# Mutating a nanobody against a phage dihydrofolate reductase

The target was dihydrofolate reductase from an unclassified Caudoviricetes virus.

Target sequence, possibly a single domain: MRLVVAVSRNDVIGTELNGRHIIPWSLPSDMTRFARLTNGHTMICGRRTYESLPSSFDLGNRDIIVMTRQGRMKSSDPRIRYANSRTDVMEMIQGEEDRTAVIGGSEVYAQFVDDCDEVCITFVQVEVEYGTAYFPSKFLKSNGWTPMLTHIERHVDDEYDTVFQHYKRSS

Starting nanobody, numbered sequentially along the chain: QVQLQESGGGLVQAGGSLRLSCVASGRTDDIYFMVWFRQAPGKERKFVAAISGSGTMYAESVKGRFTISRDNAKNTVHLQMNSLKPEDTAVYYCHSGGYFFSPHYWGKGTQVTVSS

Structure prediction before any mutation:
Amino acid sequence: MRLVVAVSRNDVIGTELNGRHIIPWSLPSDMTRFARLTNGHTMICGRRTYESLPSSFDLGNRDIIVMTRQGRMKSSDPRIRYANSRTDVMEMIQGEEDRTAVIGGSEVYAQFVDDCDEVCITFVQVEVEYGTAYFPSKFLKSNGWTPMLTHIERHVDDEYDTVFQHYKRSS
Amino acid sequence: QVQLQESGGGLVQAGGSLRLSCVASGRTDDIYFMVWFRQAPGKERKFVAAISGSGTMYAESVKGRFTISRDNAKNTVHLQMNSLKPEDTAVYYCHSGGYFFSPHYWGKGTQVTVSS
Repeated sequence: MRLVVAVSRNDVIGTELNGRHIIPWSLPSDMTRFARLTNGHTMICGRRTYESLPSSFDLGNRDIIVMTRQGRMKSSDPRIRYANSRTDVMEMIQGEEDRTAVIGGSEVYAQFVDDCDEVCITFVQVEVEYGTAYFPSKFLKSNGWTPMLTHIERHVDDEYDTVFQHYKRSS
Repeated sequence: QVQLQESGGGLVQAGGSLRLSCVASGRTDDIYFMVWFRQAPGKERKFVAAISGSGTMYAESVKGRFTISRDNAKNTVHLQMNSLKPEDTAVYYCHSGGYFFSPHYWGKGTQVTVSS
């Protein structure tokens, strides 16, 4: 499985305030990279992350599994499925793990990080003082994780510069 | 297509007060989150306060002195700044965001200068 995440210098991935999950940056370059990294994949996310997607968001050739306690929800779009546990997700994606991407939030990352052999991480060059959701990235410096690619991005329309890293470990 | 307009900056003596306003116009339906930042000369832009609905957050350096509030009738957010210090001298920016992958908007800033 592939994990896709953007973090601040202080490991913030988002802010939850008054029941809403908010992304504390706007990075068109990271949006383009996200689309490339998730192309042809089944995405796994939490309900709050799913609800933060714009209504105009086009799945394209992607599926999404939304983790929710009620797991029995149905969608008119067959690309959208619901699950209530890690076990349910792992059964749904059996044999397709290589085309599955974990996209957040913090609780979903924590549940699936040990099932991932790739981490695609964007380090946003800002410290976010009002963060409430985190992805602790320091484990990537431990044994077993190898940085395969590092890319510095300075895009005119990005709010902040970014450093992208692609980590792999032996499967 | 959102425009943010700050007002209420100026010169004030230490211990004084100012009230900043940020008016949002255009397609404001998707604005969930309004943030005040400030930037002193030669320094990074720093968080001051945020509001989403009735929920608020403050930087430690301004807690108890600054109050963020929202005008229910308008797309206007206020920053009441009391007990101002020379360290509060900065350009104050209003910022809005919303959806995952949505555009964020910045105002042009308003200068606050606190003399000792």

All structures and outcomes here were computed rather than measured, so real binding may differ.

## 1. F to L at position 33

The binder's F33, in CDR1, packed against L17, I22 and Y130 of the target. With leucine there, predicted binding was far looser than for the starting design, which remained the running best.

The variant could not be placed on the target with confidence. Leucine is still hydrophobic, but it may lack the reach and flat face that let the ring span these residues.

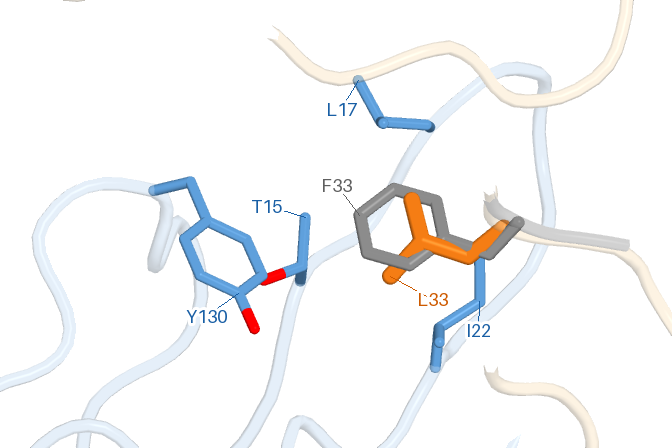
F to L at position 33 is shown near target T15, L17, I22 and Y130, with the old side chain in gray, the new one in orange and target residues in blue. Here and below, any dashes link polar atoms that lie close in one sampled model; some don't hold up in repeat predictions, and the text doesn't count them.

## 2. P to I at position 103

P103, in the binder's CDR3, only grazed the target's S26. Predicted affinity went down with isoleucine, and the mutation was dropped.

No reliable complex emerged. So light a contact hardly explains the loss, and I suspect the proline mattered by restraining the backbone of the loop.

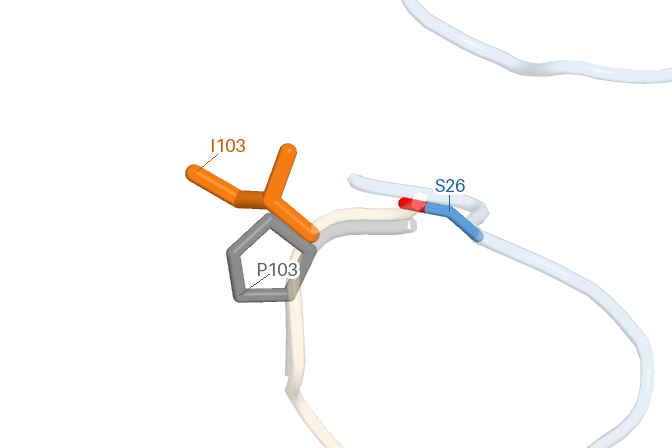
P to I at position 103 is shown beside target S26.

## 3. F to E at position 33 and S to R at position 102

The binder's F33 lay against target L17, I22 and Y130, while its S102, in CDR3, brushed target S26. With both replaced, the nanobody was predicted to grip the target far worse, and the running best stood.

The binding mode became uncertain. A carboxylate would be poorly accommodated in the hydrophobic patch around position 33, where even leucine had fared badly, but the arginine's share of the loss could not be separated out.

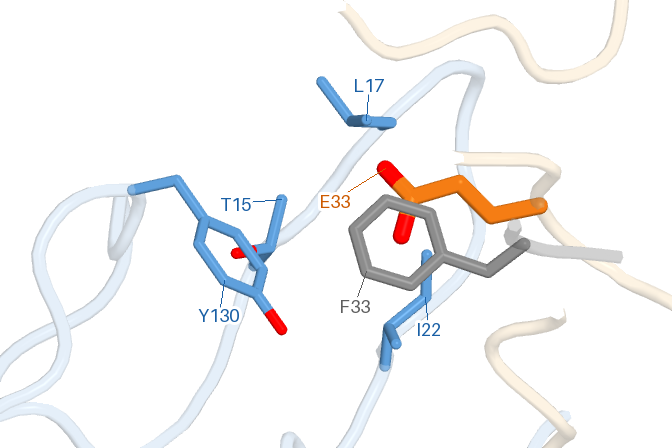
F to E at position 33 is shown with target T15, L17, I22 and Y130.

## 4. I to T at position 51

I51, in the binder's CDR2, made only marginal contact with target L17. Modelled engagement faded with threonine, so isoleucine stayed.

There was no dependable pose to inspect. This position usually points into a nanobody's core, so a smaller, polar residue may have weakened the support beneath CDR2.

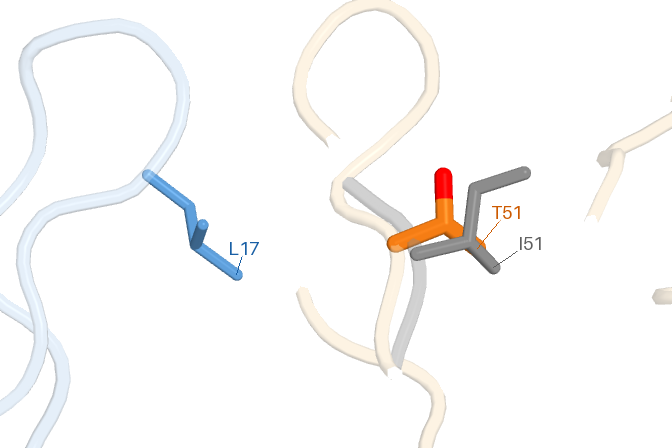
I to T at position 51 is shown near target L17.

## 5. S to E at position 52

The binder's S52 packed against target L17 and made a hydrogen bond with N18 involving the backbone. The glutamate variant was predicted to bind on par with the running best and was not kept.

E52 packed against target L17, N18 and R20 and formed a salt bridge with R20, but the hydrogen bond to N18 was gone. The new charge pair probably did little more than repay that loss and the cost of stripping water from the charges.

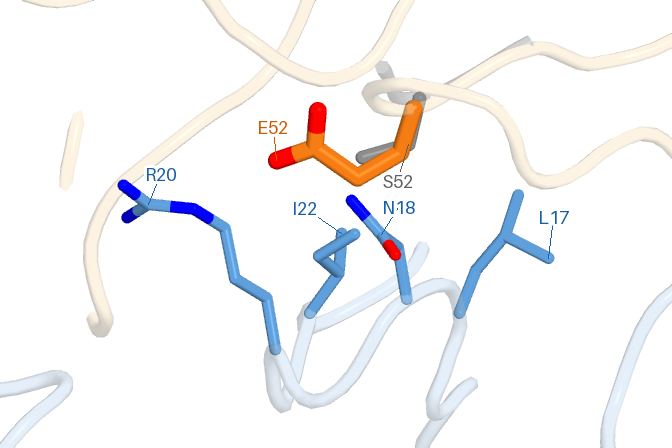
S to E at position 52 is shown among target L17, N18, R20 and I22.

## 6. F to P at position 101

F101, in the binder's CDR3, nestled against target M31, F34 and F57. Computed affinity fell steeply with proline, and the variant was discarded.

Its position on the target was unresolved. Proline removes the aromatic ring from a hydrophobic cluster and also constrains the backbone, and either effect could have been responsible.

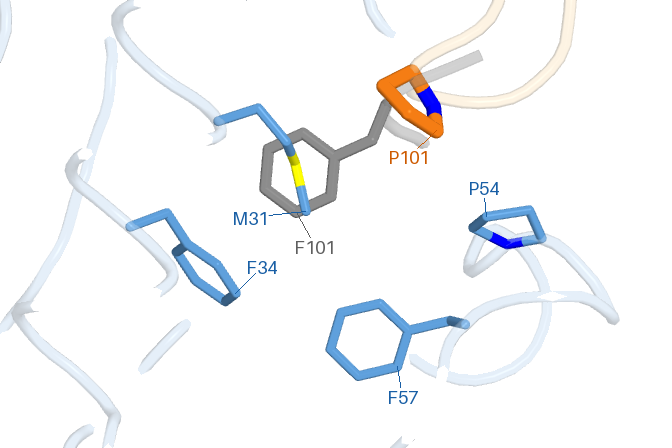
F to P at position 101 is shown with target M31, F34, P54 and F57.

## 7. Y to K at position 99

The binder's Y99, in CDR3, rested against the target's S52. With lysine, the nanobody was predicted to grip better, and this variant became the running best.

K99 hydrogen-bonded to the backbone of target E51 and packed along target S52, L53 and P54. Lysine plausibly suits this helix end because its aliphatic stem can lie on the surface while its amine reaches a carbonyl.

Contacts shifted elsewhere too, so the gain may not have been purely local. The binder's Y32 and S52 gained hydrogen bonds to target R20, and its S54 gained one to N18. Meanwhile, the binder's S52 lost its bond to N18, and F33 came away from target L17 and Y130.

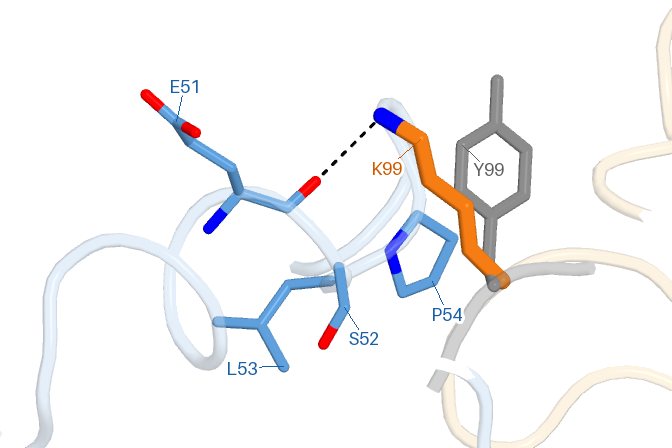
Y to K at position 99 is shown alongside target E51, S52, L53 and P54.

## 8. S to K at position 54

In the running best, now carrying K99, the binder's S54 hydrogen-bonded to target N18. Modelled engagement held steady with lysine, and the serine was retained.

K54 made only glancing contact with N18. Since the hydrogen bond disappeared at no apparent cost, it was probably a minor contributor.

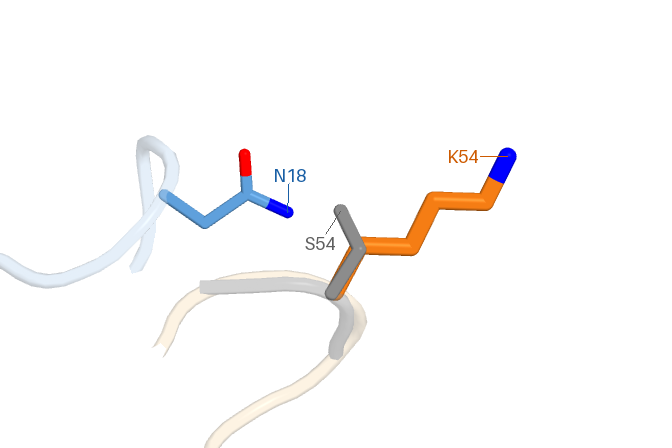
S to K at position 54 is shown next to target N18.

## 9. G to V at position 53 and S to D at position 102

The binder's G53, in CDR2, skimmed target N18 and R20, and its S102 now made a backbone hydrogen bond with target S26. The double variant was predicted to bind far more loosely than the running best and was set aside.

It yielded no trustworthy complex. Valine may have strained a turn that relied on glycine, or aspartate may have disturbed CDR3. This variant could not distinguish the two.

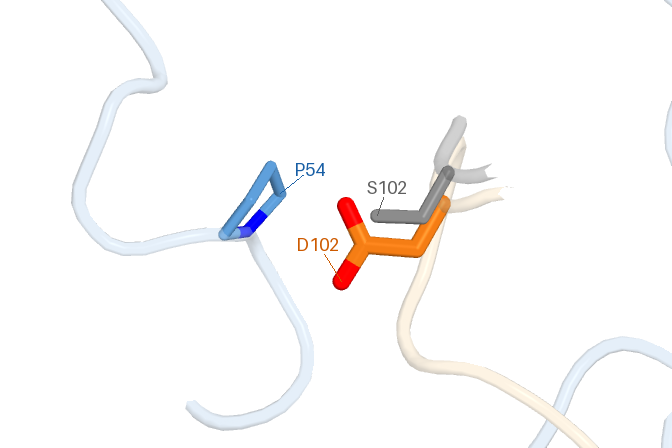
S to D at position 102 is shown near target P54.

## 10. H to Y at position 104

H104, in the binder's CDR3, packed along target P24, W25 and S26 and hydrogen-bonded to E159. Predicted affinity dropped sharply with tyrosine, leaving the running best unchanged.

The model did not settle on a convincing pose. Histidine seems to combine a compact ring with a well-placed polar nitrogen, a geometry that the longer tyrosine would struggle to reproduce.

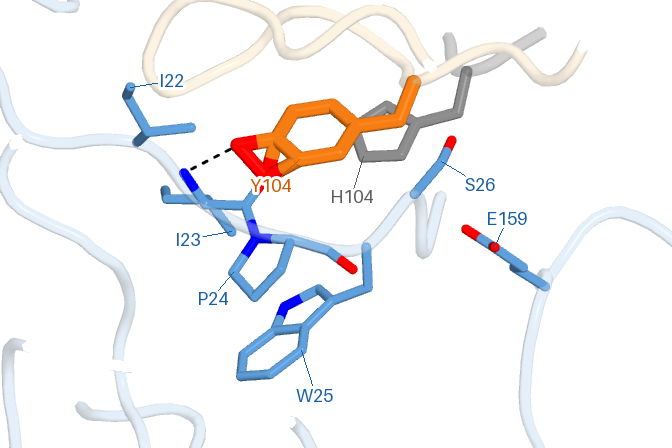
H to Y at position 104 is shown with target I22, I23, P24, W25, S26 and E159.

## 11. A to P at position 50

The binder's A50, at the start of CDR2, only just reached target L17. With proline, the expected grip was much worse, and the mutation was not taken forward.

No pose could be assigned with confidence. Position 50 normally lies in a β-strand, which proline would likely distort because it has no amide hydrogen to offer the sheet.

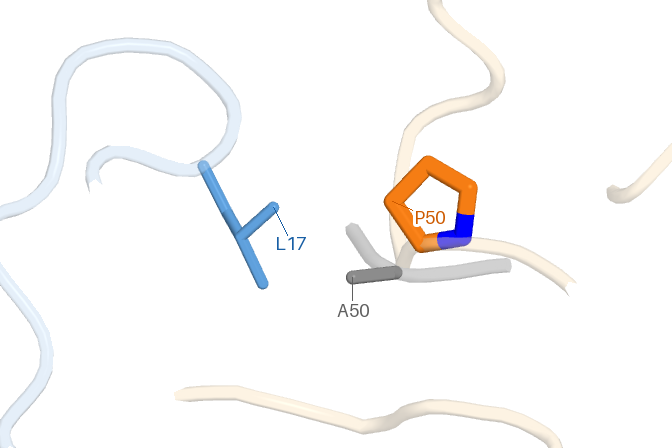
A to P at position 50 is shown near target L17.

## 12. G to D at position 53

The binder's G53, lightly touching target N18 and R20, was this time changed alone. Predicted engagement faded severely, and glycine stayed.

The complex was again poorly defined, although R20 might have offered aspartate a charge partner. Both variants that put a side chain here fared badly, suggesting that the turn needs glycine's small size or backbone freedom.

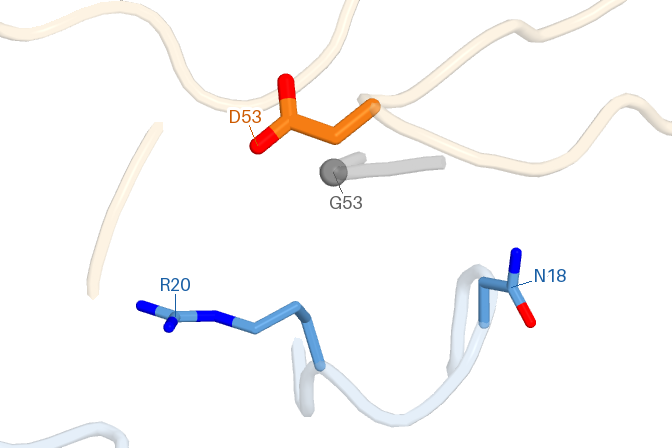
G to D at position 53 is shown beside target N18 and R20.

## 13. P to L at position 103 and H to I at position 104

The binder's P103 sat lightly against target S26, while H104 covered target P24 to S26 and bonded to E159. Together, the mutations gave much looser predicted binding than the running best, and neither was kept.

The variant had no credible placement. Isoleucine's side chain cannot hydrogen-bond to E159, and leucine lacks proline's rigidity. Both positions had already proved sensitive, so either mutation could have contributed.

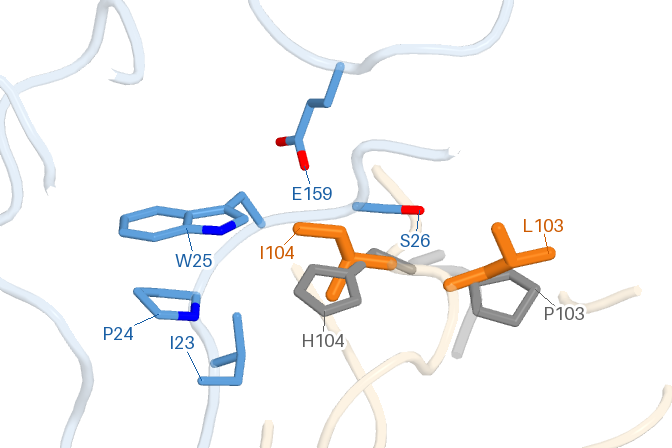
P to L at position 103 and H to I at position 104 are shown with target I23, P24, W25, S26 and E159.

## 14. F to M at position 100

The binder's F100, in CDR3, packed against target I23 and L53 and shared a main-chain hydrogen bond with the target's S52. Predicted affinity went up with methionine, and this variant became the running best.

M100 kept the same partners, so the contacts alone do not explain the gain. Perhaps a flexible hydrophobic chain fitted between I23 and L53 more comfortably than a rigid ring.

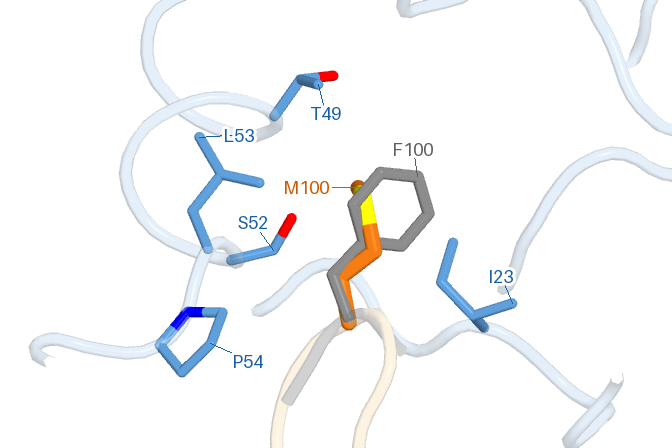
F to M at position 100 is shown among target I23, T49, S52, L53 and P54.

## 15. Y to R at position 32

Y32, in the binder's CDR1, packed against target R20 and I22 and made a backbone hydrogen bond with R20. With arginine, the nanobody was predicted to grip worse, so the K99 and M100 design remained the running best.

R32 lost those interactions and brought its positive charge close to target R20. The binder's K99 picked up a hydrogen bond to the backbone of target L53, but that apparently did not offset the lost packing and likely repulsion.

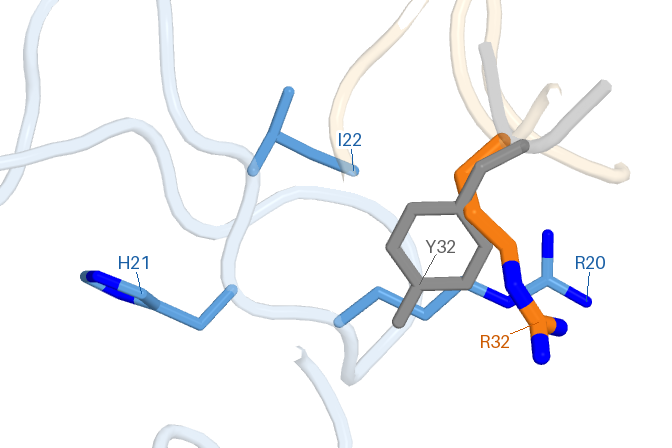
Y to R at position 32 is shown with target R20, H21 and I22.

## 16. H to Q at position 104

In the running best, the binder's H104 packed against target P24, W25, S26 and E159, with hydrogen bonds to E159 and the W25 backbone. Computed engagement weakened with glutamine, and histidine was retained.

Q104 preserved the bond to W25 and the packing on W25 and S26, but lost P24 and E159. Glutamine seems to mimic only part of histidine's role, which would explain a milder loss than with tyrosine.

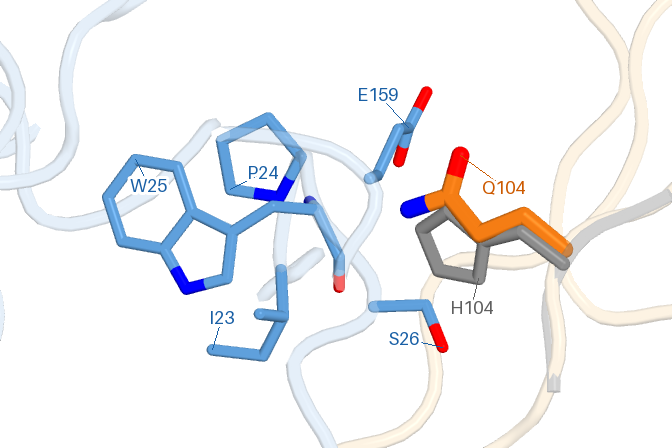
H to Q at position 104 is shown with target I23, P24, W25, S26 and E159.

## 17. A to I at position 50 and S to E at position 102

The binder's A50 had only a faint contact with target L17, and its S102 made a backbone hydrogen bond with target S26. The double variant was predicted to bind more tightly and became the running best.

I50 packed against target L17 and Y130, the pair that F33 had left earlier. E102 kept the bond to S26 and added packing against target P54, while the binder's M57 lost contact with target T15. Isoleucine suits a strand and may have filled spare hydrophobic space, but neither mutation was tested alone, so the credit cannot be divided.

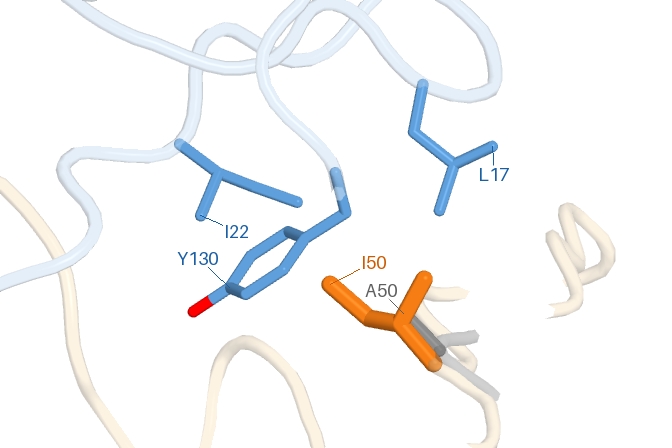
A to I at position 50 is shown with target L17, I22 and Y130.

## What the target wants from a binder

The best design overall carried A to I at position 50, Y to K at position 99, F to M at position 100 and S to E at position 102. It had a confidently modelled interface and was predicted to bind far better than the starting nanobody.

Final sequence: QVQLQESGGGLVQAGGSLRLSCVASGRTDDIYFMVWFRQAPGKERKFVAIISGSGTMYAESVKGRFTISRDNAKNTVHLQMNSLKPEDTAVYYCHSGGKMFEPHYWGKGTQVTVSS

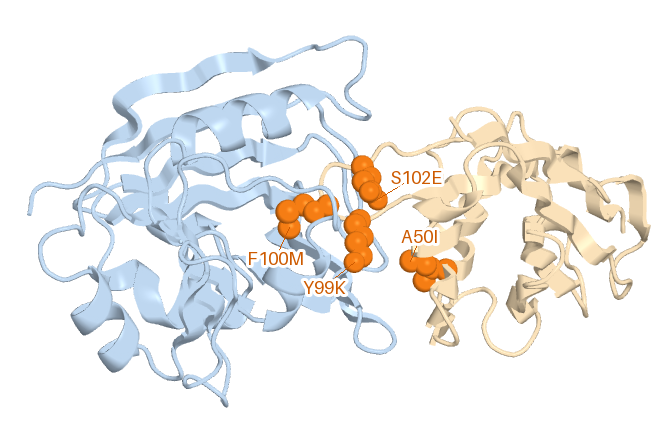
The whole final complex is shown with the target in pale blue, the binder in pale orange and the side chains that differ from the start as orange spheres.

The predictions favored a CDR3 that combined hydrophobic packing with well-placed hydrogen bonds. That meant lysine at 99 reaching the target's E51 backbone, flexible methionine at 100 against I23 and L53, and phenylalanine at 101 against M31, F34 and F57. At 104, histidine was preferred to every alternative tried, lying along target P24 to S26 and bonding to E159. Glutamate at 102 was favored in combination with isoleucine at 50.

Around target L17, R20, I22 and Y130, the predictions favored aromatic residues at binder positions 32 and 33, with I50 adding hydrophobic cover. Binder positions 52 and 54 each tolerated a charged substitute without gain. The binder's F37, F47 and M57 also packed against target Y130, and its W106 bonded to E159, though none of these was varied.

The predictions argued against a positive charge at binder position 32 beside target R20, proline at 50 or 101, and giving up the ring at 33. They also favored leaving the binder's I51, G53 and P103 alone, since these residues made little contact yet probably held its loops in shape.